Editing a minibinder against a poplar Syndetin C-terminal domain-containing protein

The starting design was a 72-residue minibinder that laid three helices against its target, a Syndetin C-terminal domain-containing protein from Populus tomentosa. Every structure was computed, and every verdict on binding came from a predicted score for the interface, not from measurement.

Target sequence, possibly one domain of the protein: MHKKPSTGWFSMLAYTSDDQFPMYVDRIANAKWEVKELGLEHNGYVDLLLGEFKHYKTRLAHGGIHKEVQDRLLEYGLEIVAETLIEGLSRVKRCSNEGRALMSLDLQVLINGLQHFVPVNVKPKLQMVETFIKAYYLPETEYVHWARAHPEYRKNQIVGLVNLVATMKGWKRKTRLEVIEKIE

Starting binder sequence: MITKEELADELNQILDDVLFSDEMSELLNKAWELGGDKGVKSVFKAYRKYRSEIFKIVLDEFDKAEKKLSED

Backbone model:
Amino acid sequence: MHKKPSTGWFSMLAYTSDDQFPMYVDRIANAKWEVKELGLEHNGYVDLLLGEFKHYKTRLAHGGIHKEVQDRLLEYGLEIVAETLIEGLSRVKRCSNEGRALMSLDLQVLINGLQHFVPVNVKPKLQMVETFIKAYYLPETEYVHWARAHPEYRKNQIVGLVNLVATMKGWKRKTRLEVIEKIE
Amino acid sequence: MITKEELADELNQILDDVLFSDEMSELLNKAWELGGDKGVKSVFKAYRKYRSEIFKIVLDEFDKAEKKLSED
Repeated sequence: MHKKPSTGWFSMLAYTSDDQFPMYVDRIANAKWEVKELGLEHNGYVDLLLGEFKHYKTRLAHGGIHKEVQDRLLEYGLEIVAETLIEGLSRVKRCSNEGRALMSLDLQVLINGLQHFVPVNVKPKLQMVETFIKAYYLPETEYVHWARAHPEYRKNQIVGLVNLVATMKGWKRKTRLEVIEKIE
Repeated sequence: MITKEELADELNQILDDVLFSDEMSELLNKAWELGGDKGVKSVFKAYRKYRSEIFKIVLDEFDKAEKKLSED
């Protein structure tokens, strides 16, 4: 008899310590993003996150928390989902253009699913994730300016993106190091 | 002796139960009455911060204990 399956507990703590166990961050980072073709299937972590958010909502409704507070905590839950996605995506080491399109598909499926659980429009709350996905396509000369214009991302997250792009687009080593130095 | 994964699972369950407890519900409701959005966010941020710190401390102490037991 194996022990209980890993709990899919809500990943509220994924980014608050250097030494935590960031299950969803790891699942996103280690998904297969170097694909040759875009299929119609999203990655499984999306279904897990939707299940976790539904569980979170159910737990909030069970106790004595007033409806107004429940709604605010659900909205804050969307911010945590956005944080989790950005951290996971920032750790991706290799990605094809088809893989970047798959990230957008995953995000759209997640937005549509989360909309069932919250009284606010989900898409604006996850817009920073879409912006981060699309930044992959920036010219190499734009990343320093982009980083300075987007203080909502941590510097190491932006460095992770630049390293990915530099790897996949074959940037000169000197250029990669100069861009990263100016961002850090 | 429990595994690190089993300890992490138990700790996660305990900290989740704290978040959804009657006492936390009362605190969150009171924070809303006193400070609205800012009050609720402050309580929730404090919970997240201390949950992270508790997790780190407990698992670090587990690692130290596990290293000590592996001395042979």

On binder helix 1, F20 rested against target Y56, R59 and L60, and D17 formed a salt bridge with that same arginine. On helix 2, S25, L28, N29 and W32 covered the target stretch from G64 to V69, with N29 hydrogen-bonding to the loop backbone at G64 and H66. Helix 3 set V40 and F44 against a hydrophobic patch of target V69, L73, Y76 and I80, while binder D37, K41 and R48 paired with target R72, E79 and E83, respectively.

Each trial edited the best binder so far, called the parent.

1. The first trial changed D to A at position 16, K to R at position 41 and S to R at position 52. Predicted binding was improved. Binder D16 had only grazed target W9 and R59, whereas alanine settled against target F10, a plausible partner for a nonpolar side chain. Binder R41 kept the salt bridge to target E79, and R52 reached target T16. Binder F20 and R51 also gained contacts with F10. No edit could be credited alone, and all three entered the parent.

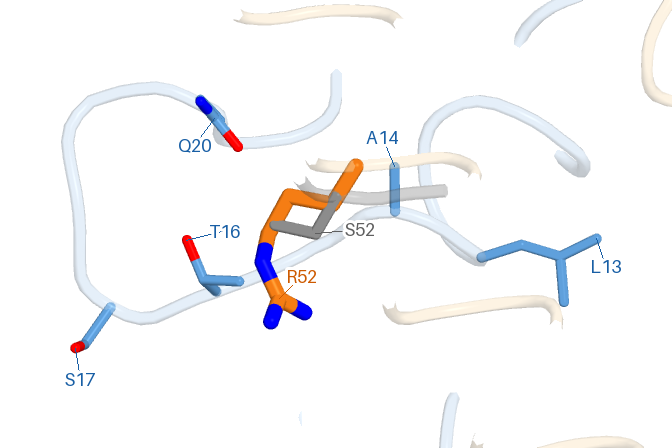
S to R at position 52, with the old side chain in gray, the new one in orange and target residues, including T16 and S17, in blue. These views use one predicted model apiece and draw its polar contacts as dashes; some don't hold up in repeat predictions, and the text doesn't count them.

2. Changing S to A at position 25 and N to S at position 29 made predicted affinity far lower. On helix 2, the asparagine had made hydrogen bonds to the backbone of target G64 and H66, but serine hardly reached H66. Binder A25 also sat more loosely against target G64. Serine was probably too short to replace the amide, although the two edits were not separated.

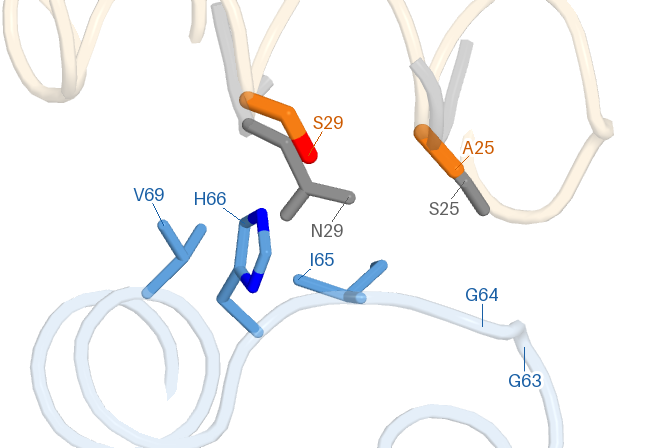
N to S at position 29 and S to A at position 25, beside target G64, I65 and H66.

3. This trial combined F to A at position 20, R to L at position 52 and K to L at position 56. The design underperformed badly in silico. The ring of binder F20 had touched target F10, Y56, R59 and L60; alanine met only H62. Binder L52 lay against target L13, A14 and Y15, while L56 found no lasting partner. The binder shifted, and its R48 lost the salt bridge to target E83. Removal of an aromatic anchor was the likeliest cause.

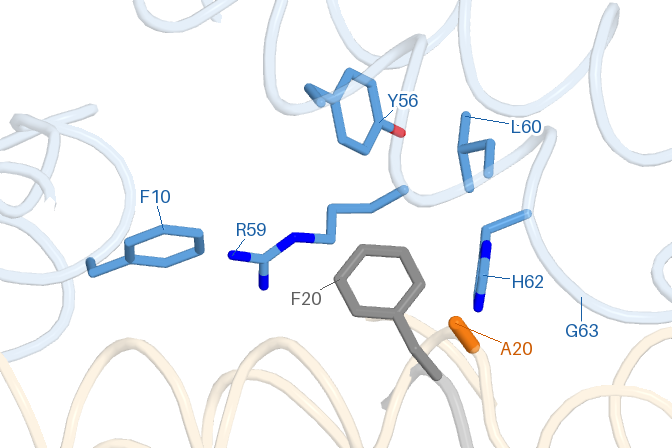
F to A at position 20, with target F10, Y56, R59, L60 and H62.

4. With D to Y at position 9 and Y to M at position 47, the design was inferior by the score. Binder D9 had leaned on target T7, whereas tyrosine merely brushed S6. Position 47 had no consistent contact before or after. Elsewhere, binder R51 lost its hydrogen bond to the backbone of target F10, but binder D37 gained bonds to target Y76. These mixed changes offered no clear explanation.

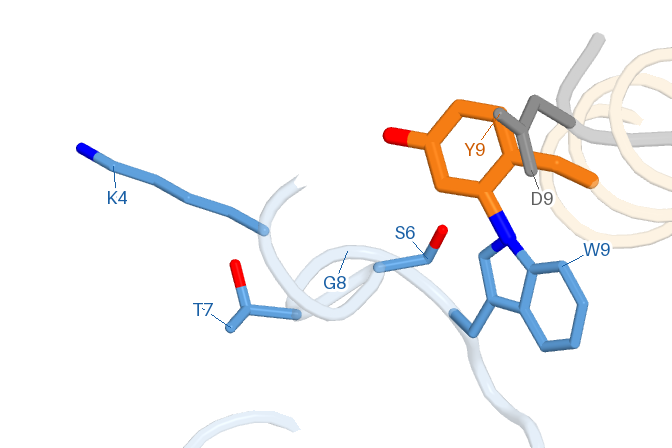
D to Y at position 9, near target S6 and T7.

5. The edits were V to L at position 40 and R to H at position 51, both on helix 3. Predicted affinity was higher. Leucine kept valine's contacts with target V69 and L73 and added R72 and Y76, suggesting that its extra carbon filled the patch better. Binder D37 and R41 also engaged Y76. Histidine stayed against target F10 and A14, without arginine's backbone hydrogen bond. The pair was carried forward.

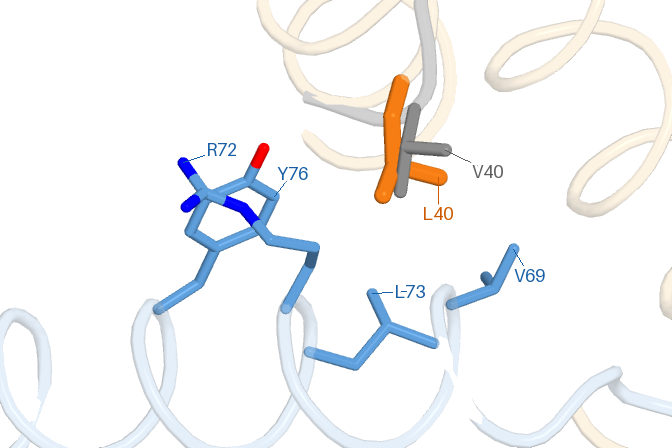
V to L at position 40, among target V69, R72, L73 and Y76.

6. A single edit, A to G at position 16, reduced predicted binding. Without its methyl group, this helix 1 residue lost target F10 and only skimmed R59. Binder F44, H51 and R52 also lost contacts with target L13, A14 and T16, respectively. The responsible edit was unambiguous, and it may have acted through lost packing, glycine's tendency to loosen a helix, or both.

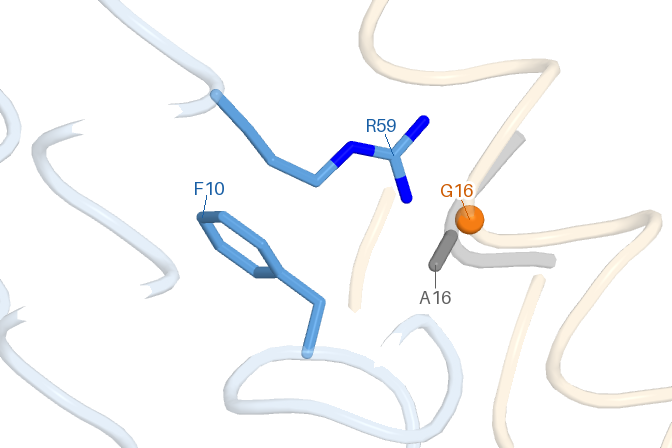
A to G at position 16, with target F10 and R59.

7. After K to Y at position 4, A to S at position 8 and F to W at position 44, predicted binding was essentially unchanged. Neither new helix 1 residue held a target contact. Tryptophan touched target L13, L73, Y76 and I80, just as phenylalanine had, so the patch seemed to accept a larger aromatic ring without rewarding it. The parent was retained.

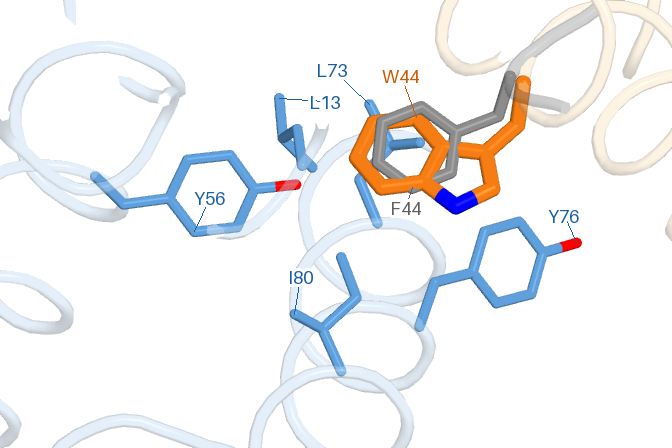
F to W at position 44, with target L13, L73, Y76 and I80.

8. Pairing D to N at position 17 with L to A at position 28 gave lower predicted affinity. Binder N17 still hydrogen-bonded to target R59, but a neutral amide could not form a salt bridge. On helix 2, alanine gave up leucine's packing against target I65. The missing charge, the missing hydrophobic bulk or both could have mattered.

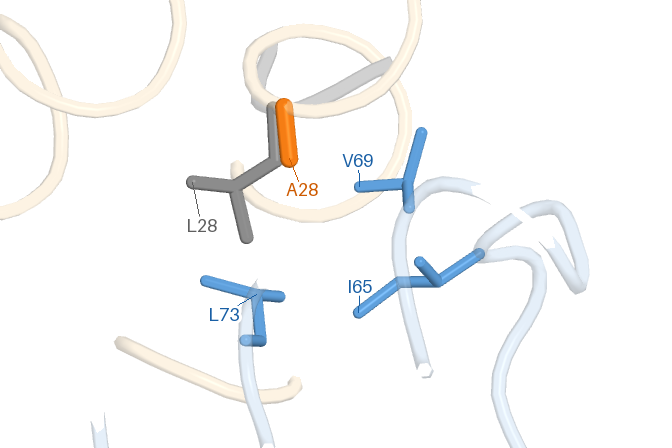
L to A at position 28, near target I65, V69 and L73.

9. The next design carried N to K at position 29 and F to M at position 44. It was far inferior by the score. Lysine still touched target H66 but made neither of asparagine's backbone hydrogen bonds. Methionine kept target L73 while losing L13, Y76 and I80, and the binder moved on the target. As in trial 2, replacing N29 accompanied a large loss, though giving up the broad ring at position 44 may also have contributed.

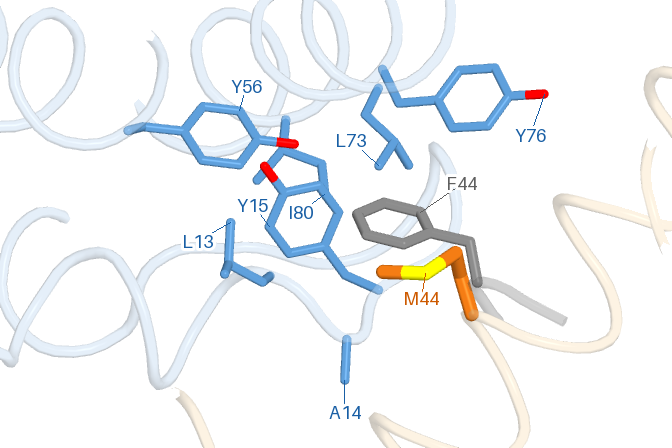
F to M at position 44, with target L13, L73, Y76 and I80.

10. A design with N to D at position 12 and L to E at position 19 underperformed in silico. Binder N12 had bonded to the backbone of target T7 and touched F10; aspartate, whose side chain lacks a hydrogen-bond donor, did neither. Binder E19 met target F10 in an altered pose, in which binder F44 and R48 left target I80. Added negative charge may have been a poor match for this partly aromatic loop.

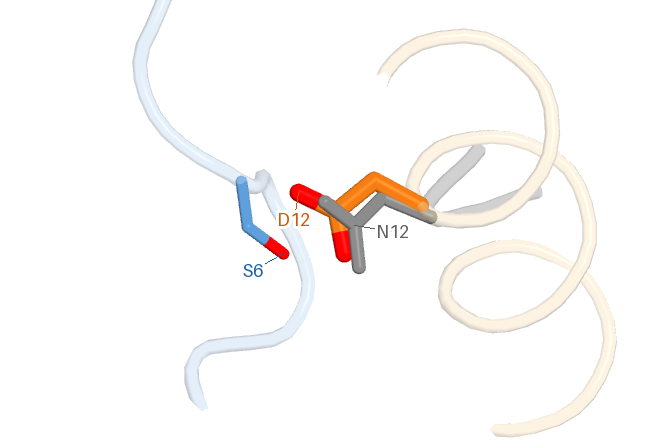
N to D at position 12, near target S6, with the old binder laid onto the new pose.

11. Changing D to E at position 37 and R to Q at position 52 left predicted affinity about the same. Glutamate preserved the salt bridge to target R72 and the hydrogen bond to target Y76, so either acid appeared to serve. Glutamine touched target A14 instead of T16 and S17, suggesting that arginine was not essential there. Neither edit was kept.

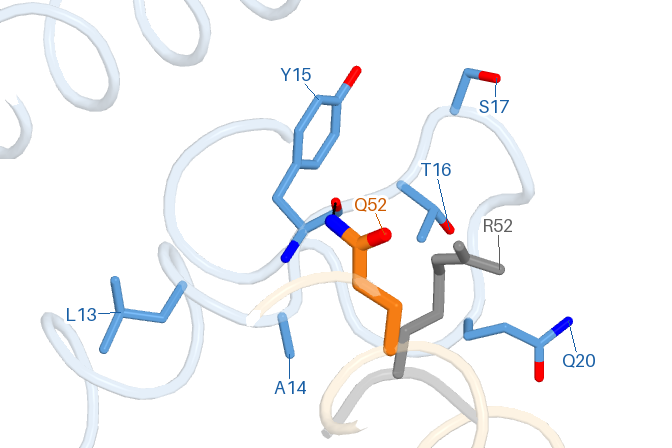
R to Q at position 52, beside target A14, T16 and S17.

12. The edits were L to M at position 40 and K to T at position 56. Predicted binding was sharply reduced. Methionine held target V69, R72 and L73 but lost Y76. Binder D37 also lost its hydrogen bond to Y76, and binder F44 left target I80. Since position 56 had no stable contact either way, the more flexible methionine was the likelier cause, though it was not tested alone.

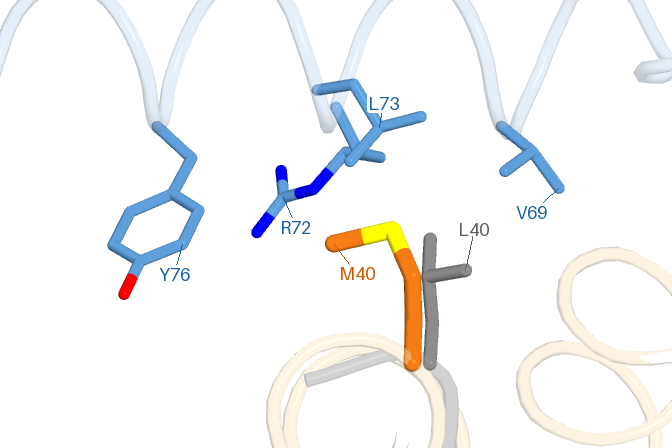
L to M at position 40, among target V69, R72, L73 and Y76.

13. With one edit, L to F at position 19, the design outperformed the parent in silico. Leucine on helix 1 had scarcely reached target L13, whereas phenylalanine lay against target W9. Contact between the two aromatic side chains probably outweighed the packing lost elsewhere, on target F10, I65 and L13. This design became the parent.

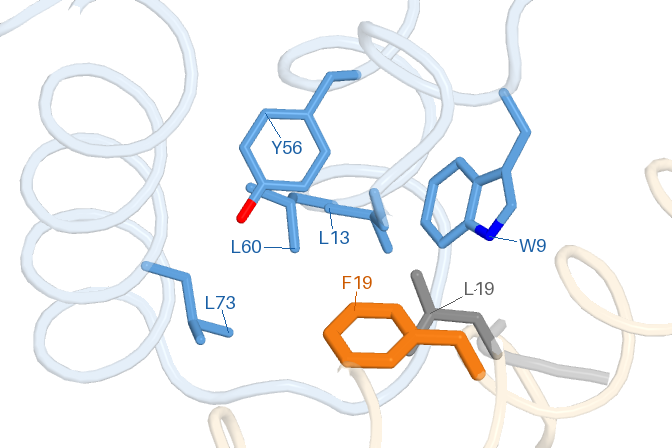
L to F at position 19, with target W9, L13, Y56, L60 and L73.

14. This trial combined E to Q at position 5, D to K at position 17 and L to M at position 40. Predicted affinity was lower. Binder Q5 sat more loosely on target F21, and K17 replaced the salt bridge to target R59 with a like charge, a plausible penalty. Methionine kept all of leucine's partners this time, including target Y76, so losing that contact was not an inevitable effect of M40. Binder D37, however, again lost a hydrogen bond to Y76, here from its backbone.

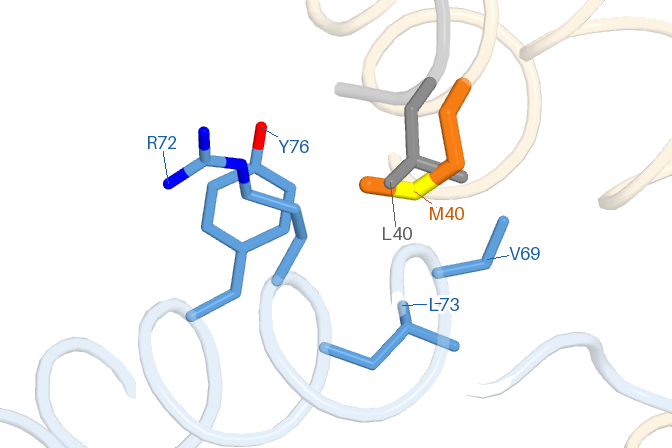
L to M at position 40, beside target V69, R72, L73 and Y76.

15. After A to I at position 8 and F to Q at position 20, predicted binding was greatly reduced. Isoleucine lost alanine's contact with target F21. Glutamine hydrogen-bonded to target R59 but abandoned W9, Y56 and L60. The binder repositioned, losing its D17 salt bridge and some helix 3 packing. Together with trial 3, this suggested that neither a small nor a polar side chain could replace the F20 ring.

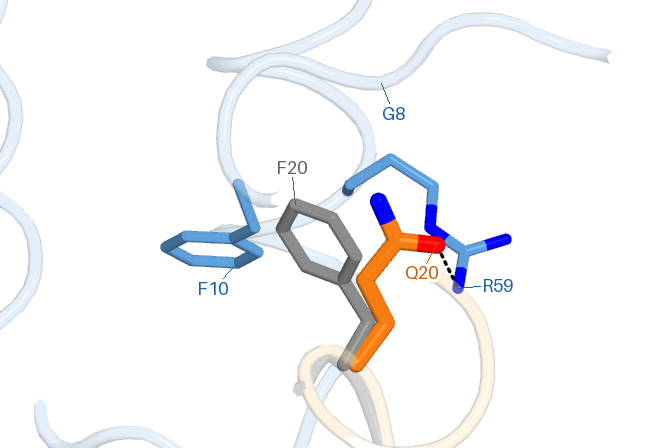
F to Q at position 20, near target G8, F10 and R59, with the old binder laid onto the new pose.

16. The edits K to A at position 4, D to S at position 17 and F to E at position 19 gave a design far inferior by the score. Binder A4 gave up only faint contacts, but S17 lost the salt bridge to target R59, and E19 met target F10 instead of W9. The pose changed, separating binder F20 from target Y56 and binder L40 from target L73. Removing a charge pair and an aromatic contact together probably unsettled helix 1.

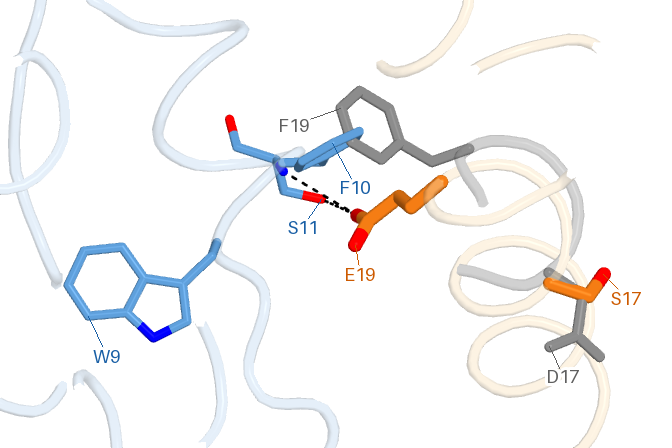
F to E at position 19 and D to S at position 17, near target W9, F10 and S11, with the old binder laid onto the new pose.

The best design overall came from trial 13 and was far superior to the start by the score. It carried A16, F19, L40, R41, H51 and R52, and its interface was predicted with confidence.

Final binder sequence: MITKEELADELNQILADVFFSDEMSELLNKAWELGGDKGLRSVFKAYRKYHREIFKIVLDEFDKAEKKLSED

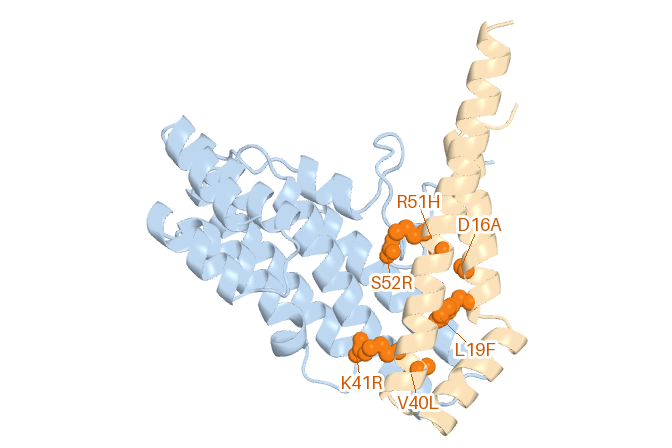
The whole final complex, with the target in pale blue, the binder in pale orange and side chains that differ from the start as orange spheres.

The predictions favored a binder with aromatic F19 and F20 on helix 1, together covering target W9, Y56 and L60, alongside alanine at position 16 and an acid at position 17 for target R59. On helix 2, they favored hydrophobic L28 against target I65 and the N29 amide for the backbone of target G64 and H66. On helix 3, they favored leucine at position 40 and an aromatic ring at position 44 for the patch around target L73 and Y76. Bordering these, an acid at position 37 and basic residues at positions 41 and 48 matched target R72, E79 and E83.

The predictions argued against glycine at binder position 16, glutamate at 19, methionine at 40 or 44, and the tested replacements of D17, F20 and N29. Only the glycine penalty and the F19 gain were isolated by single edits, so the other preferences remained inferences from contacts and combined changes.